# Mutating a minibinder against a Eubacteriales spore coat protein

Target, a spore coat protein from Eubacteriales: MNEKDMVNDTLTQLKSSLTGYQNIINEACNQQFRQEIKTMRDNCEKFHYDLYSLAEQKGYYQPAGPANQSEVQRIKNSFTS

Starting minibinder: QFSSEEEALLALFKILAIIAWFLEDPDFDPPIKEKLQAYLQSDFKEIEKVVEEFEELEKSESFSEKEIKLVKIIEEHLKKYRKKRRLKLS

The two are predicted to dock like this:
Amino acid sequence: MNEKDMVNDTLTQLKSSLTGYQNIINEACNQQFRQEIKTMRDNCEKFHYDLYSLAEQKGYYQPAGPANQSEVQRIKNSFTS
Amino acid sequence: QFSSEEEALLALFKILAIIAWFLEDPDFDPPIKEKLQAYLQSDFKEIEKVVEEFEELEKSESFSEKEIKLVKIIEEHLKKYRKKRRLKLS
């Protein structure tokens, strides 16, 4: 797997992990445990954004691919109608 | 069986393992490696904190059975990571 593919796979997995962290936080009973998972979620979110920004600068992330930019724009437009 | 929470923790450890594997590839661009290295170390630091605080929290506060399971999953994967690092150093 080359660096571009690895970075894109990591970005995809980080987004999936953010959803899972939120599910854990929503059901946590112990406040200290809940807070530590929130810290892990916050680190994950920051890393995703930093890695996404670096990938964009390197030309690894190709949002002109058929699904990413056009699908985001369609979703935004559906909220305005 | 697997809950969505257990799957999320397993996915986290999968990505940390992938990152650790790619950090050893000599062909990777150094700025990319630096970001991956920083995240790997930061995330394992927080994972260690969860495990270390588990014993103290168990003594002073109630845990749900689900929370206990999640902490044990975290602990088991942290042990695997530490074991792999010792083997590399030997």

All structures described here were computer models, and the effects on binding were predicted from their interfaces rather than measured.

## Ile18Leu/Tyr39Leu

The starting design served as the first reference. Its Ile18, in helix 1, had no consistent contact with the target, while Tyr39, in helix 2, lay against target Leu14, Asn43 and Phe47. Changing both to leucine was predicted to destabilize the complex, and the variant could not be placed with confidence. Leucine may have been too short to replace the tyrosine ring, although Ile18Leu could also have contributed.

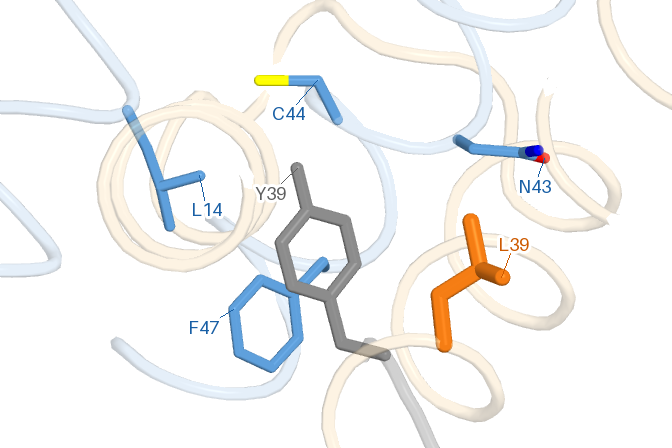
Tyr39Leu laid onto the reference pose, with the old side chain in gray, the new one in orange and target Leu14, Asn43, Cys44 and Phe47 in blue. Throughout, dashed lines are the polar contacts of just the one model drawn; the text goes by what most predictions agree on, which may be fewer bonds.

## Phe28Arg/Lys66His

Binder Phe28, in the first loop, rested on target Glu3 and Met6, and Lys66, in helix 3, formed a salt bridge with target Glu27. The pair of mutations left predicted stability essentially unchanged, so the reference stayed. Arg28 only grazed target Met1 and Glu3, and His66 lost the bridge. New packing elsewhere, including binder Ile18 on target Met6, may have compensated.

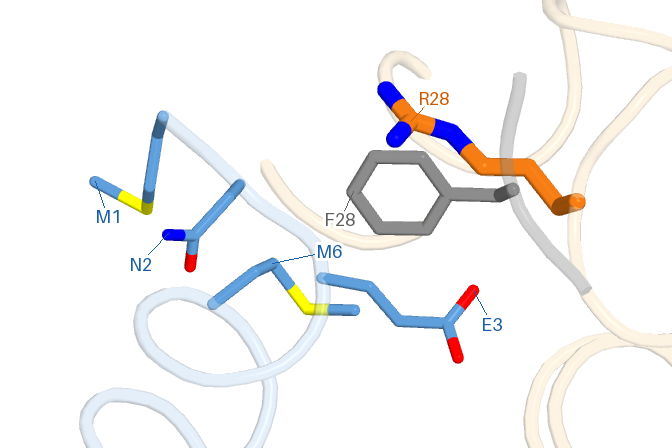
Phe28Arg beside target Met1, Asn2, Glu3 and Met6.

## Ala8Val/Glu67Met

Ala8, in binder helix 1, sat against target Gly20. Glu67, in helix 3, packed on the target's Ala28–Asn30 loop and Phe33, and hydrogen-bonded to the backbone of Cys29 and Asn30. This variant was predicted to destabilize the complex and yielded no reliable pose. Methionine cannot reproduce a carboxylate's hydrogen bonds, and valine may have crowded the glycine, so either mutation could have been responsible.

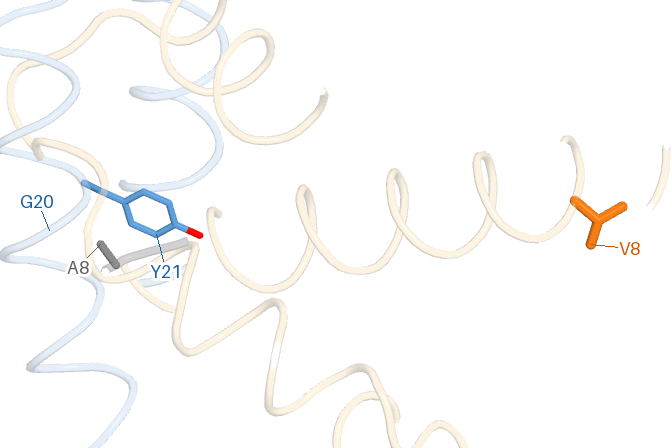
Ala8Val laid onto the reference pose, near target Gly20 and Tyr21.

## Leu36Ile/Glu53Lys

Both sites were in binder helix 2. Leu36 touched target Phe47, while Glu53 hydrogen-bonded to target Gln32 and lay close to the like charge of target Glu36. Together the mutations were predicted to stabilize the complex greatly, and this variant became the reference.

Ile36 kept the Phe47 contact, whereas Lys53 had no regular partner. The binder shifted, bringing its Ser4, Pro31 and Lys35 onto target Phe33, Leu54 and Phe47, respectively. Relief of charge repulsion was a plausible cause, as was a better fit of isoleucine, but neither mutation was tested alone.

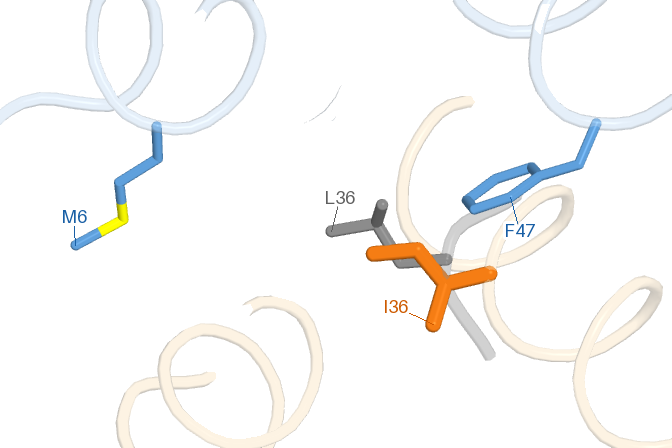
Leu36Ile beside target Met6 and Phe47.

## Ile19Pro/Phe22Asp

In binder helix 1, Ile19 packed against target Phe47, and Phe22 covered target Met6 and Val7. A large destabilization was predicted for the variant. Neither new residue held a contact, and the pose moved. Proline probably disturbed the helix, since it lacks the amide hydrogen needed for helical bonding, and aspartate was a poor chemical match for a hydrophobic surface.

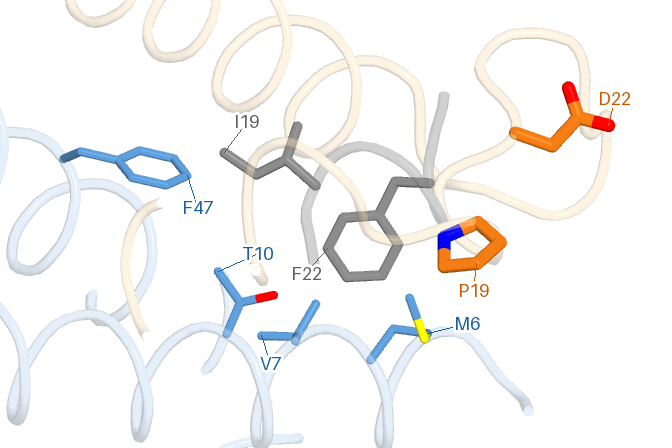
Ile19Pro and Phe22Asp with target Met6, Val7, Thr10 and Phe47.

## Glu5Asp/Glu46Asp

Glu5, early in binder helix 1, now leaned on target Phe33. Glu46, in helix 2, packed on target Met40, near the negative charge of target Glu36. Shortening both was predicted to destabilize the complex severely, and no dependable pose emerged. The charges were conserved, which pointed instead to lost reach or to aspartate's weaker preference for helices.

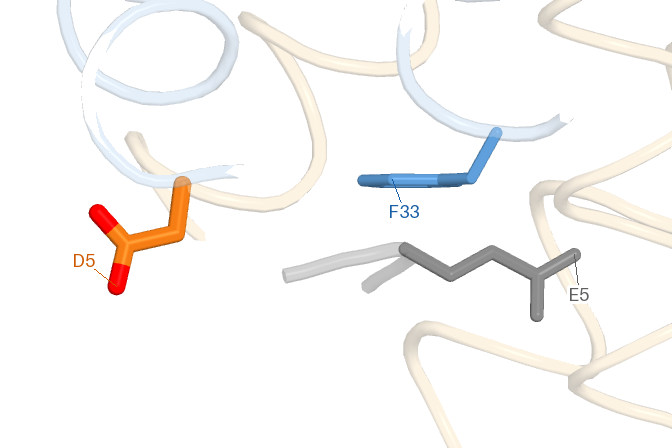
Glu5Asp laid onto the reference pose, next to target Phe33.

## Phe28Asn/Pro31Leu

The binder's loop residue Phe28 still contacted target Glu3 and Met6, and Pro31, at the start of helix 2, met target Leu54. The prediction for this pair was a less stable complex. Asn28 and Leu31 only brushed target Glu3 and Leu54, respectively, and the binder slid so that its Ser4 and Glu5 left target Phe33. Reduced nonpolar packing or the loss of proline's backbone constraint could have accounted for it.

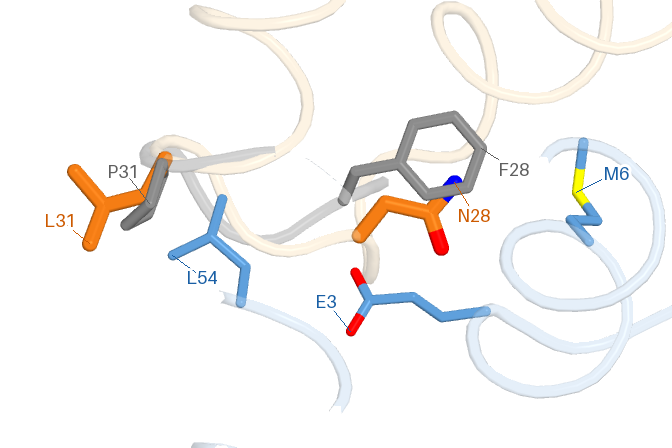
Phe28Asn and Pro31Leu with target Glu3, Met6 and Leu54.

## Ala8Pro/Lys14Thr

In binder helix 1, Ala8 lightly touched target Tyr21, Ile24, Ile37 and Met40, and Lys14 packed on target Gln13. The mutations were predicted to destabilize the complex substantially. In a shifted pose, Pro8 met target Ile24, while Thr14 contacted target Leu14 and hydrogen-bonded to target Ser17. These additions may have been outweighed by strain in the helix, which neither proline nor threonine favors.

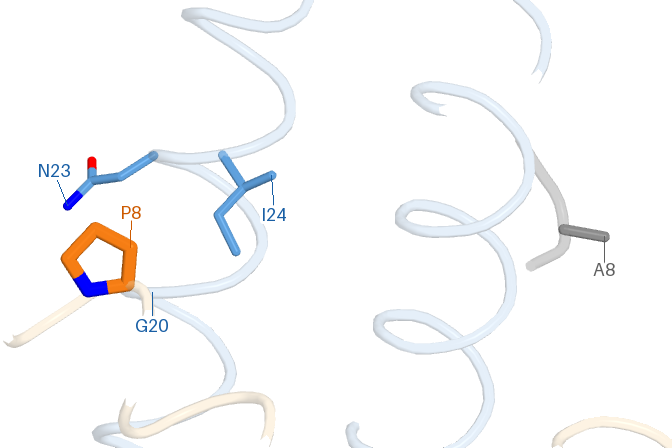
Ala8Pro near target Gly20, Asn23 and Ile24, with the old binder laid onto the new pose.

## Glu46Leu

This single mutation replaced the binder glutamate that packed on target Met40 close to target Glu36. It was predicted to destabilize the complex. Leu46 retained the Met40 contact and removed the like-charge pairing, and binder Leu12 even gained a backbone hydrogen bond to target Tyr21. The contacts did not explain the result, but it showed that removing an apparent repulsion need not help.

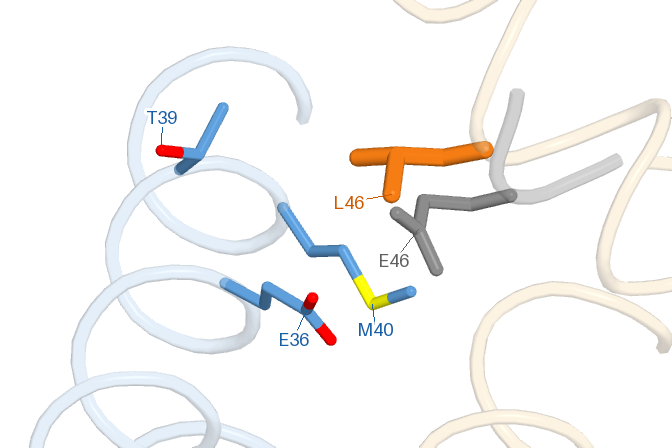
Glu46Leu among target Glu36, Thr39 and Met40.

## Lys69Glu

Lys69, in binder helix 3, made no persistent contact with the target. Reversing its charge was predicted to stabilize the complex, and the variant became the reference, carrying Ile36 and Lys53 with it. Glu69 also stayed clear of the target, and the only added contact was between binder Tyr81 and target Met6. The effect was presumably indirect, perhaps through the charge balance of this lysine-rich helix.

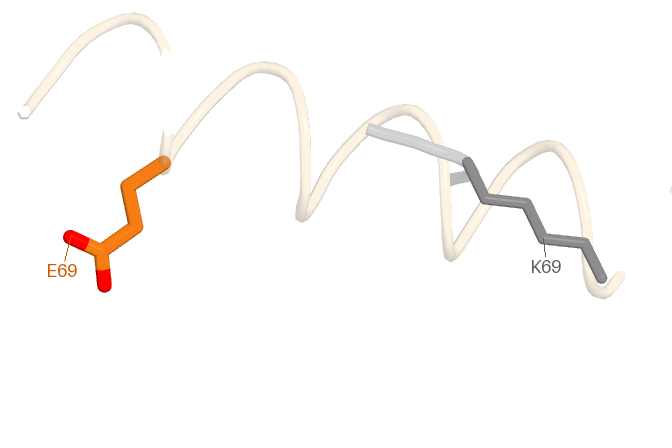
Lys69Glu with the old binder laid onto the new pose and no target residue close enough to be drawn.

## Ala11Gly/Glu46Gly

Ala11, in binder helix 1, packed on target Ser17 and Tyr21 and made a backbone hydrogen bond to the serine. Glu46 remained on target Met40. With glycine at both sites, predicted stability fell sharply. Gly11 kept the hydrogen bond but lost its packing, and Gly46 had no steady contact. Besides removing interface surface, the glycines probably loosened both helices.

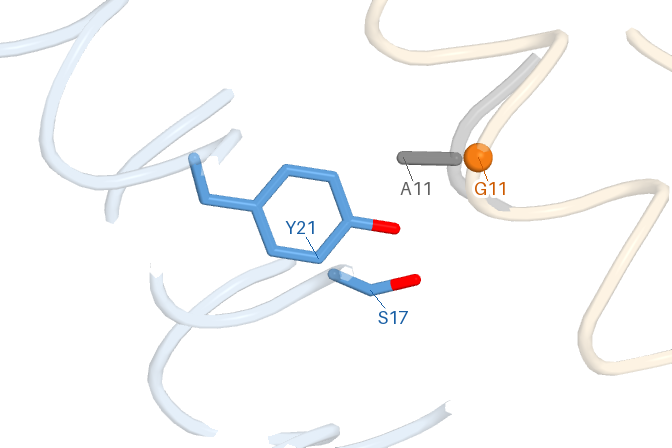
Ala11Gly facing target Ser17 and Tyr21.

## Lys14Ala/Phe22Ser

Binder Lys14 lay along target Gln13, and Phe22 sat on target Met6 and Val7. This variant was predicted to destabilize the complex markedly and had no convincing placement. As with Phe22Asp, a small polar residue had replaced the ring, suggesting a need for hydrophobic bulk there. Both variants carried a second mutation, however, so the case was not settled.

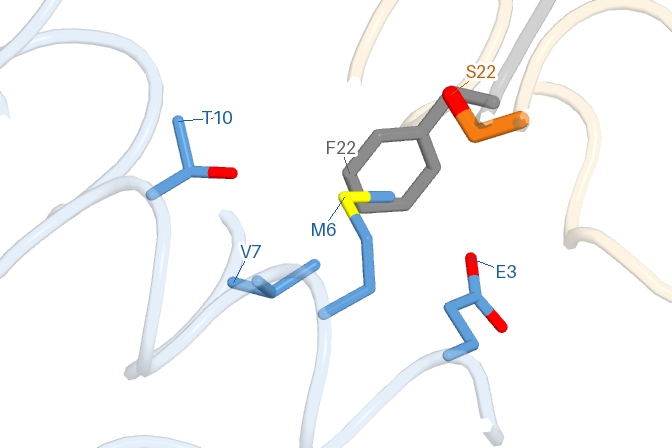
Phe22Ser near target Glu3, Met6, Val7 and Thr10.

## Tyr39Gly

In this reference, binder Tyr39 packed against target Asn43 and Phe47. Removing its side chain was enough for a large predicted destabilization, and the binder no longer docked with confidence. Here the effect belonged to one position. Most likely it reflected the lost aromatic packing, compounded by glycine's flexibility within helix 2.

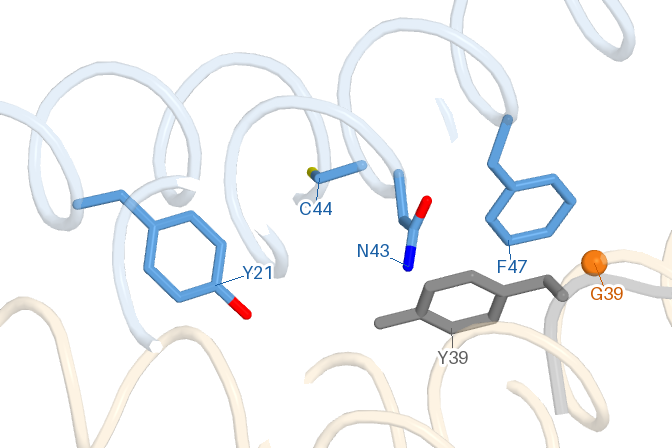
Tyr39Gly with target Tyr21, Asn43, Cys44 and Phe47.

## Ala11Asp/Lys88Leu

Binder Ala11 fitted against target Ser17 and Tyr21, whereas Lys88, in the C-terminal tail, had no regular partner. The complex was predicted to be far less stable with these mutations, and its geometry was uncertain. Aspartate was the likelier culprit, because it put a larger, charged group where a methyl had packed. An indirect effect of Leu88 could not be excluded.

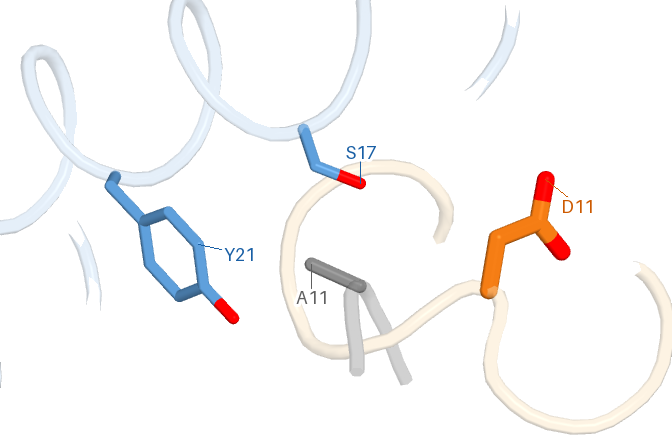
Ala11Asp next to target Ser17 and Tyr21.

## Asp27Glu/Phe28Leu

In the binder's first loop, Asp27 had no lasting target contact, and Phe28 packed on target Glu3 and Met6. The two mutations were predicted to stabilize the complex and joined the earlier three in a new reference.

Leu28 packed on target Glu3, which Glu27 just reached. The pose shifted, moving binder Glu5 onto target Asn23 and Ile24 and separating binder Ala11 from target Ser17. Together with the arginine variant, this suggested that position 28 did not require a ring, though the contacts gave no clear reason for the gain.

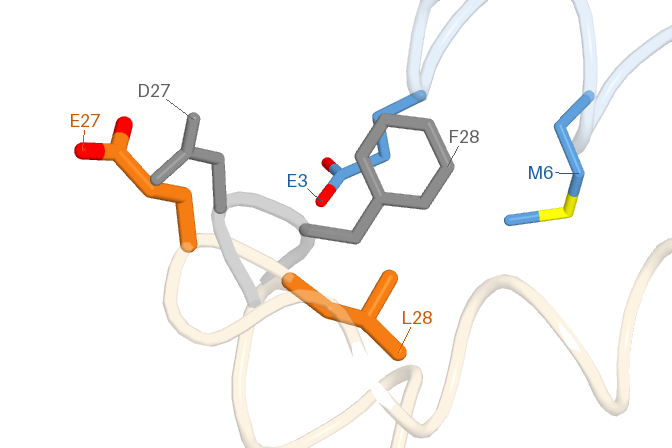
Asp27Glu and Phe28Leu beside target Glu3 and Met6.

## Ile15Leu/Ser62Lys

Ile15, in binder helix 1, packed on target Asp9, Thr10 and Gln13, while Ser62, in the second loop, skimmed target Asn30. The variant was predicted to destabilize the complex strongly. Leu15 contacted target Gln13 and Leu14 instead, and Lys62 found no partner. Binder Leu12 also left target Ser17, and binder Ile19 left target Met6. The altered branching at position 15 may have reseated the helix, although Lys62 could have shared the responsibility.

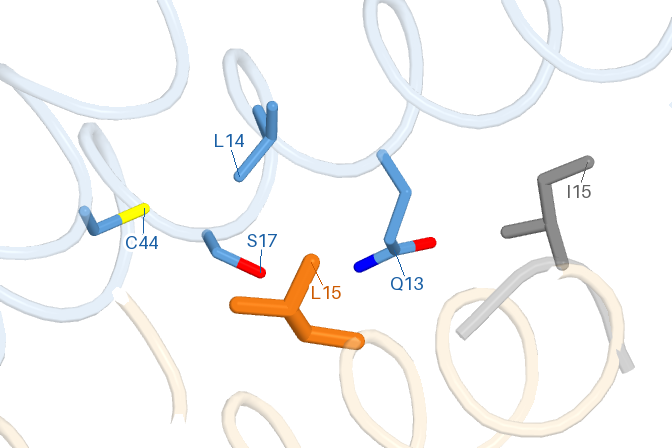
Ile15Leu near target Gln13, Leu14, Ser17 and Cys44, with the old binder laid onto the new pose.

## Lys35Leu/Leu70Phe

Lys35, in binder helix 2, packed on target Phe47 and formed a salt bridge with target Asp50. Leu70, in helix 3, touched target Ile24 and Phe33. A major loss of stability was predicted for the pair. Both replacements reached further across the target, Leu35 to Leu51 and Leu54, and Phe70 to Ile37. Yet the salt bridge was gone, and binder Ile15 left target Asp9 and Thr10. The added hydrophobic contact apparently could not offset the lost charge pair or the repacking.

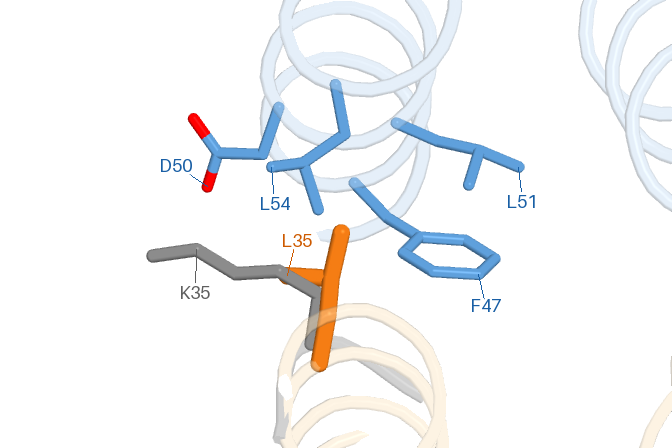
Lys35Leu with target Phe47, Asp50, Leu51 and Leu54.

## Tyr39Phe/Ser64Asn

Binder Tyr39 now lay against target Asn43, Cys44 and Phe47, and Ser64, just before helix 3, made glancing contact with target Cys29. These modest substitutions were predicted to destabilize the complex greatly. Phe39 kept the same neighbors, and Asn64 grazed target Glu27 and Cys29, but binder Leu9 and Leu12 lost their packing on target Ile24 and Tyr21, respectively. The tyrosine hydroxyl may have mattered, or the serine may have capped helix 3, but the local contacts did not decide between them.

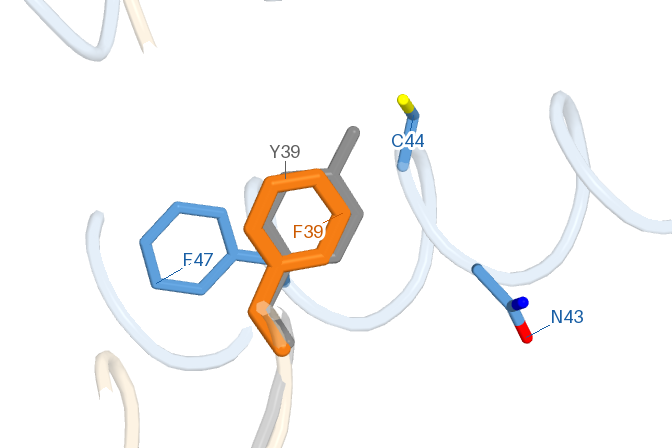
Tyr39Phe against target Asn43, Cys44 and Phe47.

## Tyr39Gly again

This mutation was repeated in the current reference, where the binder's tyrosine spanned target Asn43, Cys44 and Phe47. Once more it was predicted to destabilize the complex severely, leaving no trustworthy pose. The dependence on Tyr39 had survived the shift in docking, consistent with a role as an anchor.

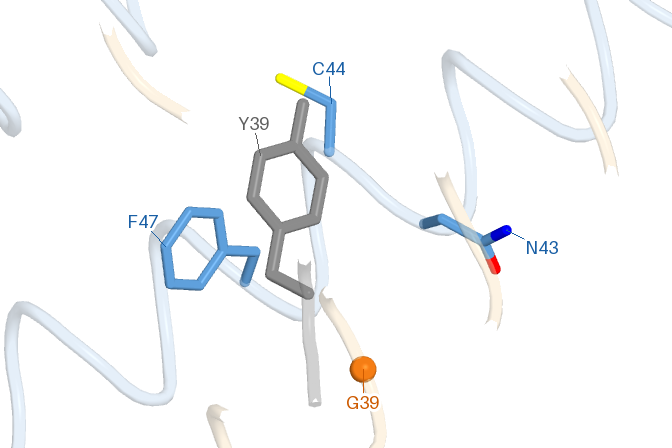
Tyr39Gly beside target Asn43, Cys44 and Phe47.

## What the target wants from a binder

The best design was the Asp27Glu/Phe28Leu/Leu36Ile/Glu53Lys/Lys69Glu variant. It was predicted to form a far more stable complex than the starting design, with a confidently modelled interface.

Final sequence: QFSSEEEALLALFKILAIIAWFLEDPELDPPIKEKIQAYLQSDFKEIEKVVEKFEELEKSESFSEKEIELVKIIEEHLKKYRKKRRLKLS

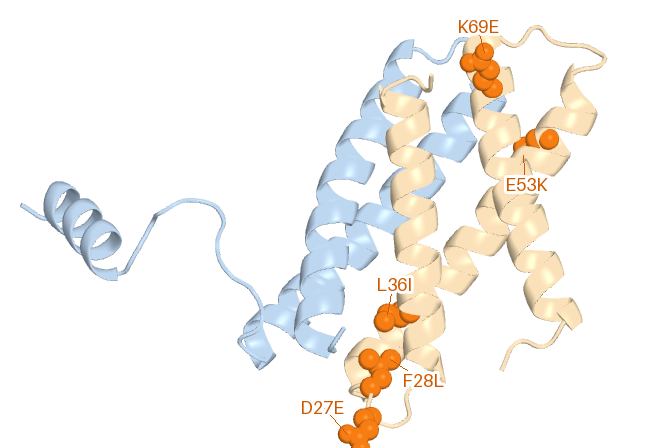
The final complex, with the target in pale blue, the binder in pale orange and the side chains that differ from the start as orange spheres.

The predictions favored hydrophobic cover for target Met6, Val7, Phe47 and Leu54, supplied by binder Ile19, Phe22, Pro31, Ile32 and Ile36. Beside these, binder Tyr39 had the clearest support, and every variant replacing it fared worse. Binder Leu9, Leu12 and Ile15 lined the target from Ile24 back to Asp9, while Val50, Leu70 and Val71 gathered on target Phe33.

Polar contacts completed the modelled interface. Binder Asp29, Lys35 and Lys66 paired with target Lys58, Asp50 and Glu27, respectively, although the last bridge appeared dispensable. Binder Glu67 hydrogen-bonded to the target backbone at Cys29 and Asn30. On the binder, the predictions also favored keeping Glu46 and the alanines at 8 and 11, and adopting Glu69 and the pairs Ile36/Lys53 and Glu27/Leu28.

They disfavored variants with proline or glycine inside the contact helices, small polar residues in place of Phe22, or leucine in place of charged Lys35 or Glu46. Since most mutations came in pairs, these preferences were firmest at binder positions 39, 46 and 69, where single mutations were tested.